# Fitting a nanobody to ribosomal protein bL21

Exposed β-strands pose a double problem for a binder: nonpolar side chains must be covered closely, while nearby polar groups need hydrogen-bond partners to replace displaced water. This site on bL21, a protein of the bacterial large ribosomal subunit, combined such strands with a glycine-rich loop. All structures and binding effects described here were computed, and none was tested at the bench.

Target: MIAVIETSGRQYIVEEGKKIVLQRVKKRNGDAVVFDKVLLISGTGAFEVGNPYLSKASVTGKIVRDTKKKITVWKFKSKVRYRKKKGYTNNYSEVLIESIKH

Starting nanobody: QVQLVESGGGLVQAGGSLRLSCTASGYGFLILIMAWYRQAPGKERELVAAIDYHGGANYADSVKGRFTISRDNTKNTVSLQMDSLKPEDTAVYYCNAPGFDLRRPRLRNFWGQGTQVTVSS

Backbone model:
């Protein structure tokens, strides 16, 4: 079972039994997450396309862990031997997709 | 950007067969599903068959057992084998491909221009 979901202004391809990586949700590891903005569902015996969303559809997942990703950004201005280093920490959640309901 | 090119439509006697083909061209997209829709005069467009990139196939009840959808993911080509054709199968058949933009993650929906299928009694 495949779906396309939208959460936090971004879209994701999700499959039952597979993980996705999202911007961190404020939930603990093992907590359930429900995605109610579903644009498309496909599998044997199921094919639905939303306009833009499937109102009866939902995707359920479980938080598996939180991850952090540090990003170093270099800025370089022309001719002025100037470099500005910025460190960013981006927080992500790994979500195991458990079921796609329609 | 994805372009869909359809072929295989035409005129056929009731009980006959036709094979439609559609090829998706373009890059930067994962073509999640390839589908055939049809629209008869005075009717709304309806799903005929769809197949996802894992090979999961779905059929309208009116065509089950008569139509077979298949897909070649290496060429992004979908085919619809239409057997035991009936006058009520007369319609414009449209190729449809929901694809996912890999560079700017977003679902996009692509359509062909349609091909006429006419089944005479």
């Amino acid at each position: 079972m495949i779906a396309v979901i939208e959460t936090s202004g971004r879209q994701y391809i999700v499959e039952e039994g597979k993980k996705i990586v999202l911007q961190r949700v404020k939930k603990r590891n093992g907590d359930a997450v429900v995605f109610d903005k579903v644009l498309l569902i496909s599998g044997t015996g199921a094919f639905e396309v939303g306009n833009p969303y499937l109102s009866k559809a939902s995707v359920t997942g479980k938080i598996v862990r939180d991850t952090k990703k540090k990003i170093t950004v270099w800025k370089f201005k022309s001719k002025v031997r100037y470099r500005k280093k910025k460190g960013y920490t981006n927080n992500y959640s790994e979500v195991l997709i458990e079921s796609i309901k329609h | 950007q994805v372009q869909l090119v359809e072929s295989g439509g035409g005129l056929v006697q009731a009980g006959g067969s036709l094979r439609l083909s559609c090829t998706a061209s373009g890059y930067g997209f994962l073509i999640l599903i390839m589908a055939w829709y049809r629209q008869a005069p005075g009717k709304e467009r309806e799903l005929v068959a769809a197949i996802d990139y894992h090979g999961g196939a779905n059929y309208a009840d009116s065509v089950k057992g008569r139509f077979t959808i298949s897909r070649d993911n290496t060429k992004n080509t979908v085919s619809l084998q239409m057997d035991s054709l009936k006058p009520e199968d007369t319609a414009v058949y449209y190729c449809n491909a929901p694809g996912f933009d890999l560079r700017r993650p977003r679902l996009r929906n692509f359509w062909g221009q349609g091909t006429q299928v006419t089944v005479s009694s």

Residues were numbered sequentially along each chain, without an antibody scheme. Each round was compared with the parent, the best design up to then.

## Round 1: G56R/F100Q

G56R/F100Q made predicted binding much weaker. The binder's Phe100, in CDR3, had rested against target Val4, Gln11, Tyr12 and Ile13, while its Gly56, in CDR2, only grazed target Thr44. The variant could not be placed reliably. Losing the aromatic ring was a plausible cause, though the bulky arginine may have contributed.

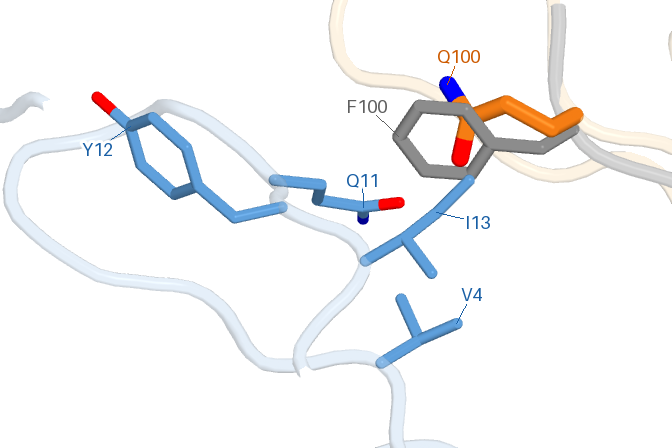
F100Q on the parent's pose near target Val4, Gln11, Tyr12 and Ile13, with the old side chain gray, the new orange and target residues blue. Throughout, dashed lines are the polar contacts of just the one model drawn; the text counts only contacts that most of the models share.

## Round 2: Y53N/N58F

With Y53N/N58F, predicted binding was about the same, and the parent stayed. In CDR2, Tyr53 had contacted target Ile2 and hydrogen-bonded to Glu15, while Asn58 bonded to the target backbone at Gly43, Gly45 and Ala46. In a different pose, Asn53 merely brushed target Gln11 and Phe58 met Ile2 and Glu15, apparently an even trade.

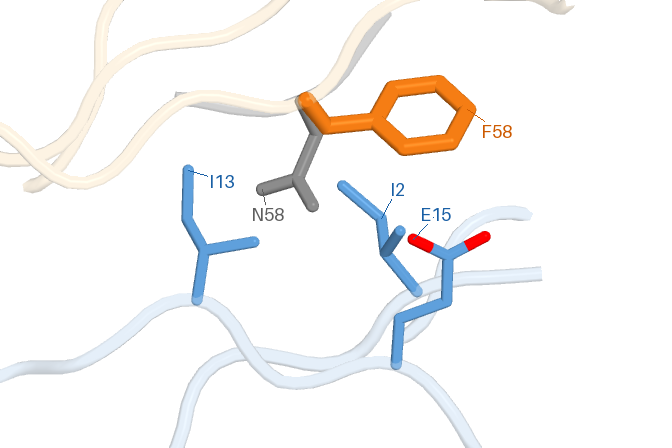
N58F in the new pose, near target Ile2, Ile13 and Glu15.

## Round 3: G56T/N58K

G56T/N58K was expected to be a stronger binder and became the parent. Thr56 reached target Gly45 and Phe47, which glycine had not. Lys58 exchanged asparagine's loop hydrogen bonds for a bond to the backbone of target Phe47, and lay against that residue.

The pose shifted: binder Ile33 gained target Val49 and binder Asp52 gained Phe47, while some contacts of binder Leu32, Ile33 and Leu47 lapsed. A closer fit around the target's ring may explain the gain, but neither change was isolated.

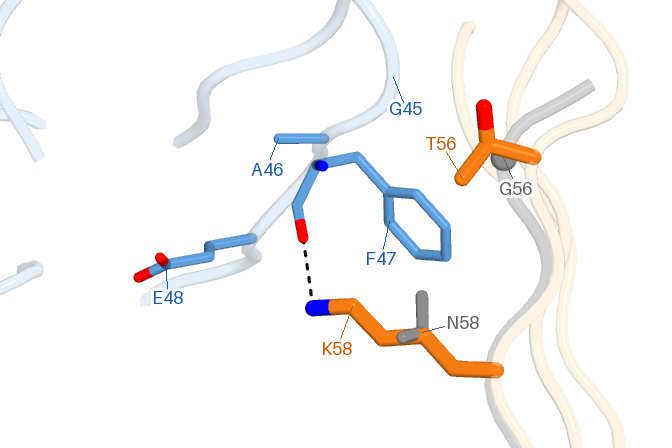
G56T/N58K in the new pose, beside target Gly45, Ala46, Phe47 and Glu48.

## Round 4: I51F/F100P

Predicted binding fell to a much weaker level with I51F/F100P, and no dependable pose emerged. The binder's Ile51 had hardly met target Phe47. Proline at 100 removed the ring covering target Val4 and Ile13 and probably constrained CDR3, though enlarging residue 51 might also have disturbed the nanobody.

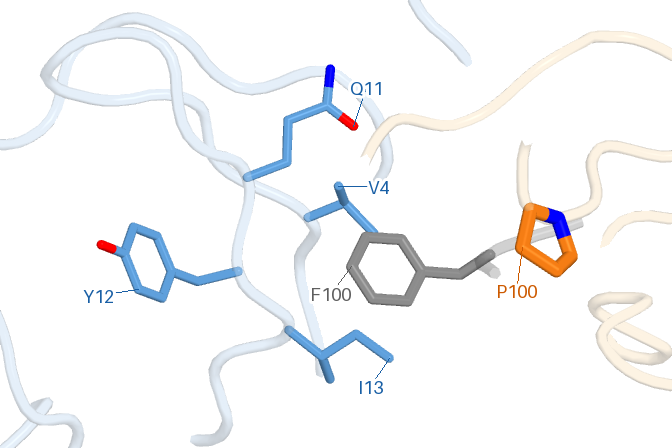
F100P on the parent's pose, near target Val4, Gln11, Tyr12 and Ile13.

## Round 5: T56H/K58Y

T56H/K58Y gave weaker predicted binding. As the pose shifted, His56 met target Gly43 instead of Gly45 and Phe47. Tyr58 lay along target Gly45, Ala46 and Phe47 without lysine's backbone hydrogen bond. Binder Leu47 regained target Phe47, but binder Ile33 lost Val49 and Asp52 lost Phe47, so the larger rings seemed to fit less well.

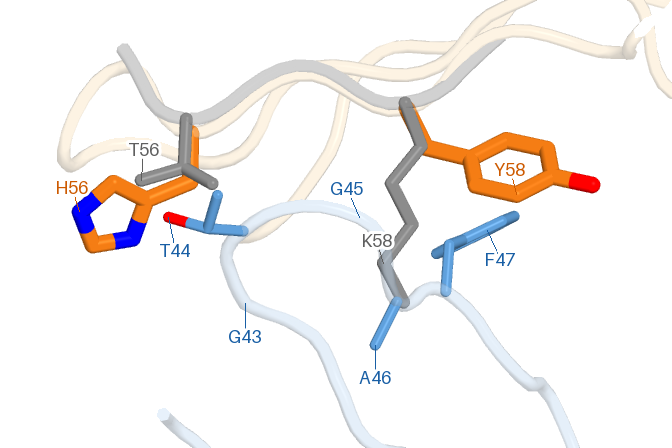
T56H/K58Y in the new pose, along target Gly43 to Phe47.

## Round 6: I51R/L107G

The I51R/L107G variant was expected to be a much weaker binder, and its placement was uncertain. In CDR3, Leu107 had covered target Leu39 and Leu40 while its backbone hydrogen-bonded to Gln11. Glycine offered no such cover and may have loosened the loop; arginine at the marginal position 51 was another possible burden.

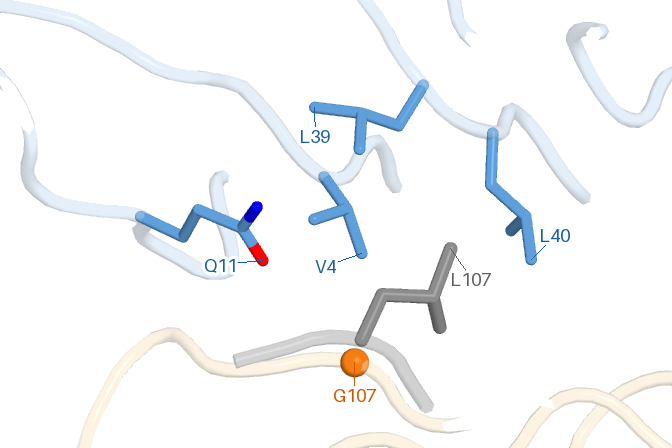
L107G on the parent's pose, near target Val4, Gln11, Leu39 and Leu40.

## Round 7: L102A/L107A

L102A/L107A left predicted binding much weaker, with no trustworthy pose. Binder Leu102 had only skimmed target Ile13, making Leu107 the likelier loss. Alanine could still form a backbone bond, but its methyl group was presumably too short to cover the target's leucines.

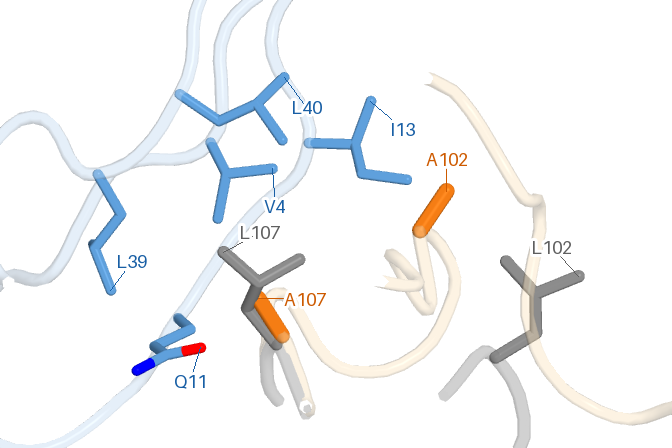
L102A/L107A on the parent's pose, near target Gln11, Ile13, Leu39 and Leu40.

## Round 8: I33Q/T56G

For I33Q/T56G, predicted binding was much weaker. The binder's Ile33, in CDR1, had nestled against target Leu40, Phe47 and Val49, and its Thr56 against Gly45 and Phe47. The pose changed, and neither replacement held a lasting contact. A polar amide probably suited that greasy patch poorly.

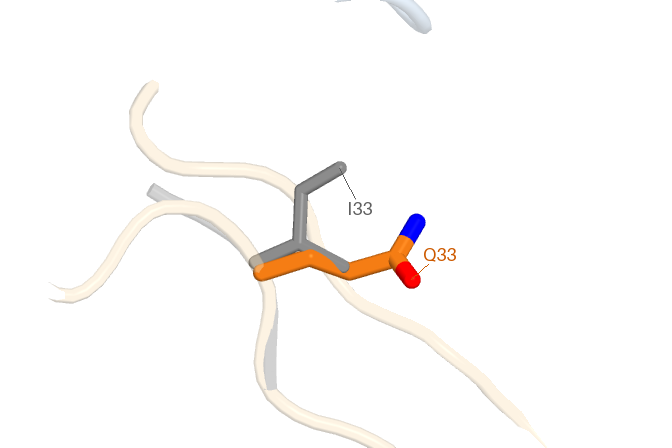
I33Q in the new pose, with no target residue near enough to draw.

## Round 9: K58V/F100M

K58V/F100M was expected to be a far weaker binder and could not be positioned with confidence. Valine lacked the means to repeat Lys58's hydrogen bond to target Phe47. Methionine kept position 100 nonpolar but lacked a flat ring. Either loss could have mattered.

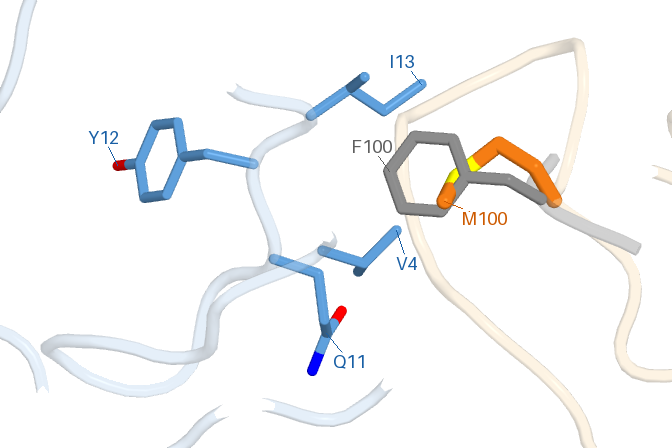
F100M near target Val4, Gln11, Tyr12 and Ile13.

## Round 10: A50K/F100L

Much weaker predicted binding followed A50K/F100L, with the pose unresolved. Binder Ala50 had sat against target Phe47, where a long, charged lysine may not have fitted. Leucine at 100 perhaps covered less of the target strands than phenylalanine had.

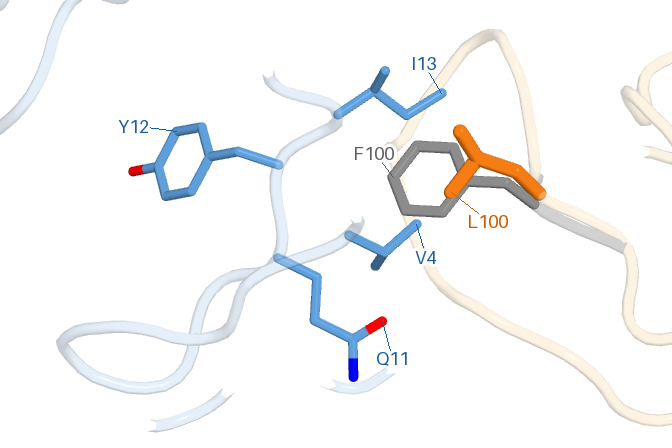
F100L on the parent's pose, near target Val4, Gln11, Tyr12 and Ile13.

## Round 11: L32K/D52Y

After L32K/D52Y, predicted binding was far weaker, and no reliable complex emerged. Binder Leu32 had touched target Leu40, while Asp52 hydrogen-bonded to target Ser42 and leaned on Phe47. The changes plausibly set a charge against a nonpolar surface and crowded a compact polar contact.

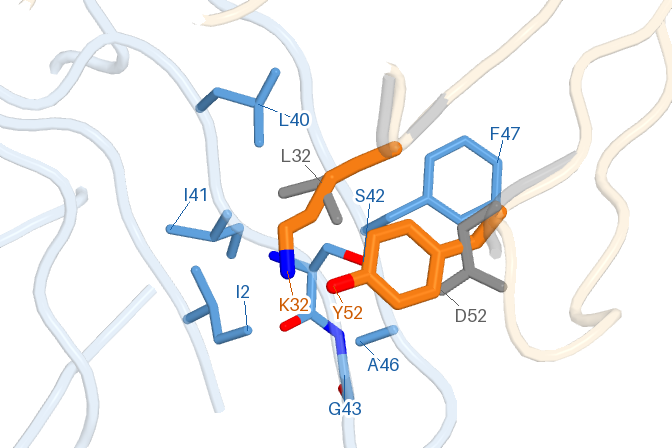
L32K/D52Y on the parent's pose, near target Leu40, Ser42 and Phe47.

## Round 12: K58R/L102Q

K58R/L102Q was expected to be a weaker binder. Arg58 stayed against target Phe47 but lost the backbone hydrogen bond, and Gln102 gave up leucine's faint contact with target Ile13. Positive charge alone apparently did not reproduce lysine's fit.

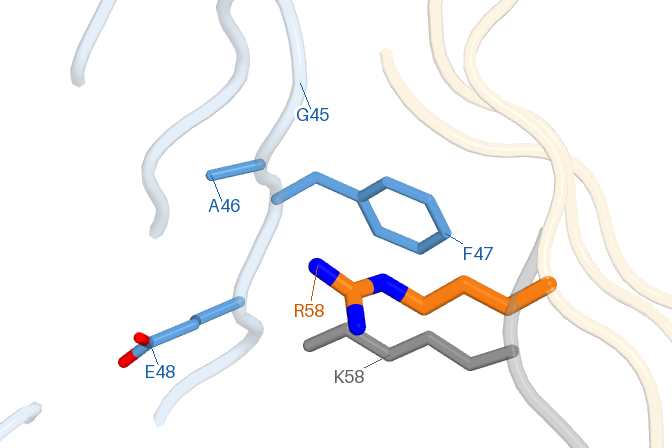
K58R beside target Gly45, Ala46, Phe47 and Glu48.

## Round 13: L32I/I33R

L32I/I33R produced much weaker predicted binding. Ile32 kept target Leu40 and added Phe47, but Arg33 found no persistent partner. The hydrogen bonds of binder Asp52 and Lys58 vanished, as did Thr56's contact with target Phe47, suggesting that a charge at the nonpolar patch unsettled neighbouring CDR2.

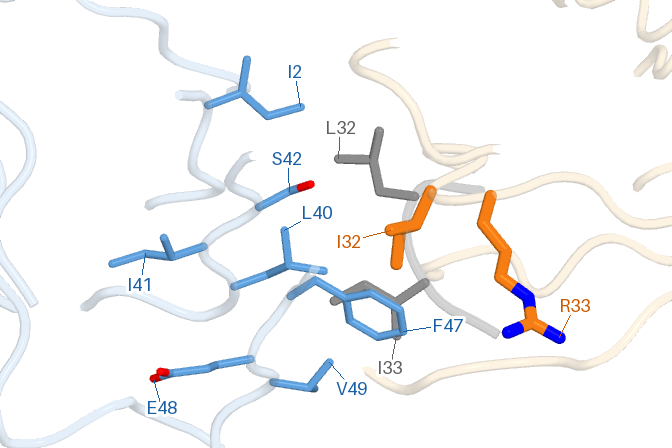
L32I/I33R near target Leu40, Ser42, Phe47 and Val49.

## Round 14: I33F/L102V

I33F/L102V left predicted binding essentially unchanged and was not adopted. Phe33 retained target Leu40, Phe47 and Val49 and added Ser42, while Val102 made no lasting contact. Binder Leu107 gained target Val4, but Asp52 lost its bond to Ser42 and Thr56 lost Gly45 and Phe47. The larger hydrocarbon seemed tolerable, with gains and losses cancelling.

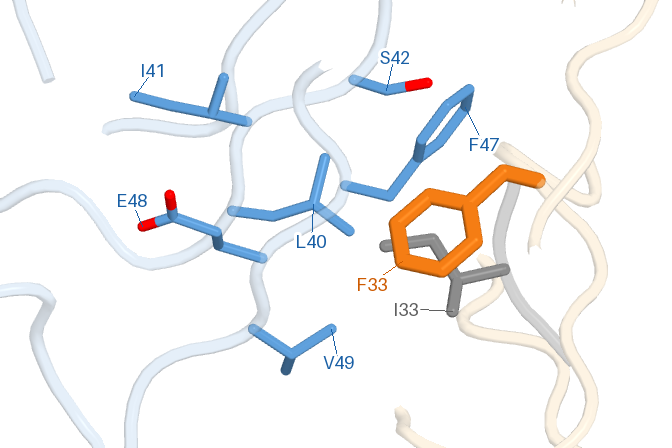
I33F near target Leu40, Ser42, Phe47 and Val49.

## Round 15: I33E/H54A

The I33E/H54A pair made predicted binding far weaker. Glu33 kept only target Phe47, and Ala54 met Gly43, which histidine had grazed. The pose shifted, bringing some new contacts, but binder Ala50 and Asp52 left target Phe47, and Asp52 traded Ser42 for the Thr44 backbone. A carboxylate was probably ill suited to the patch.

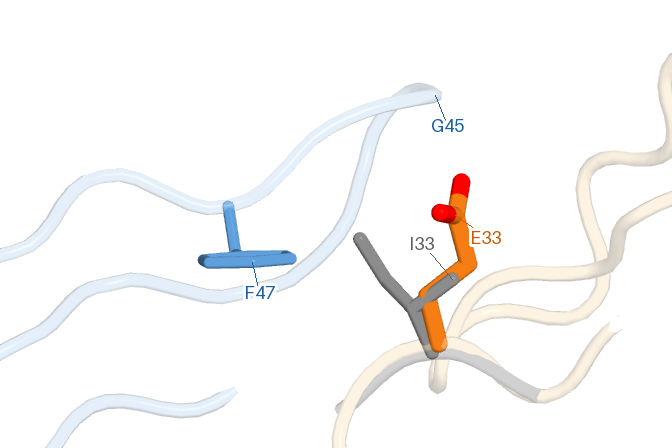
I33E in the new pose, near target Gly45 and Phe47.

## Round 16: H54Y/P98E

With H54Y/P98E, predicted binding was stronger, and both changes were carried forward. Where His54 had skimmed target Ser42 and Gly43, the larger Tyr54 settled against both and reached Ile2. In CDR3, Glu98 kept proline's contact with target Val49 but lost Leu40, and binder Ile33 lost both. The tyrosine's wider coverage was a plausible benefit, though not isolated; the contacts showed no advantage for glutamate.

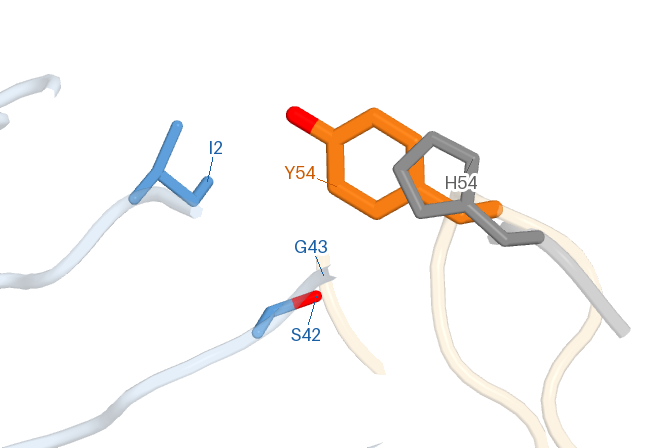
H54Y beside target Ile2, Ser42 and Gly43.

## Round 17: I33Y/D52L

I33Y/D52L was expected to be a much weaker binder and yielded no credible pose, so the parent stayed. Leucine could not reproduce Asp52's hydrogen bonds to target Ser42 and the Gly43 backbone. Tyr33 also added bulk and a hydroxyl where isoleucine had met target Phe47.

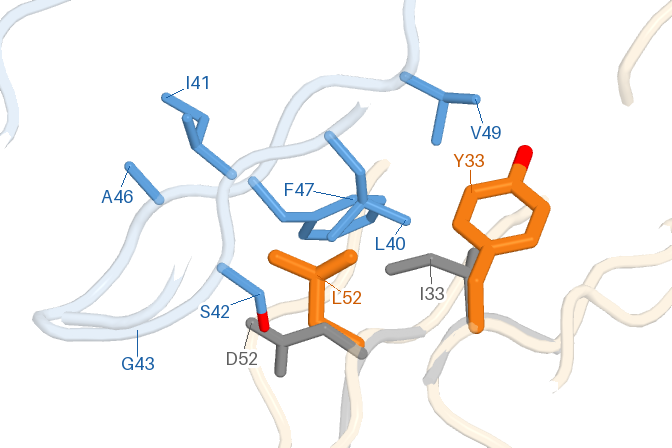
I33Y/D52L on the parent's pose, near target Ser42, Gly43 and Phe47.

## The final design

The best design, from round 16, carried H54Y/G56T/N58K/P98E. Its predicted binding was much stronger than that of the starting nanobody, and its interface was modelled with confidence.

Final nanobody: QVQLVESGGGLVQAGGSLRLSCTASGYGFLILIMAWYRQAPGKERELVAAIDYYGTAKYADSVKGRFTISRDNTKNTVSLQMDSLKPEDTAVYYCNAEGFDLRRPRLRNFWGQGTQVTVSS

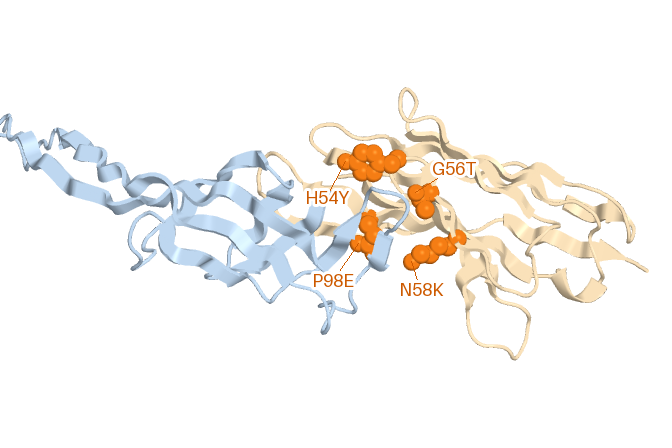
The final complex, with the target pale blue, the binder pale orange and side chains that differ from the start as orange spheres.

## What the target asked of a binder

The predictions favored close cover of target Phe47, supplied by the binder's nonpolar Ile33, small Ala50, compact Thr56 and Lys58, which also bonded to the backbone. Binder Asp52 offered a short hydrogen-bond acceptor for the target's Ser42 and Gly43, with aromatic Tyr54 alongside, reaching Ile2.

On the strands, the predictions favored binder Phe100 over target Val4, Gln11, Tyr12 and Ile13, with binder Leu32 and Leu107 covering the target's Leu40 and Leu107 also reaching Leu39.

They argued against polar or charged residues at binder position 33, bulky or nonpolar replacements for Asp52, shortening Leu107 and giving up the ring at 100. Because changes always came in pairs, each preference remained an inference, firmest where several replacements agreed.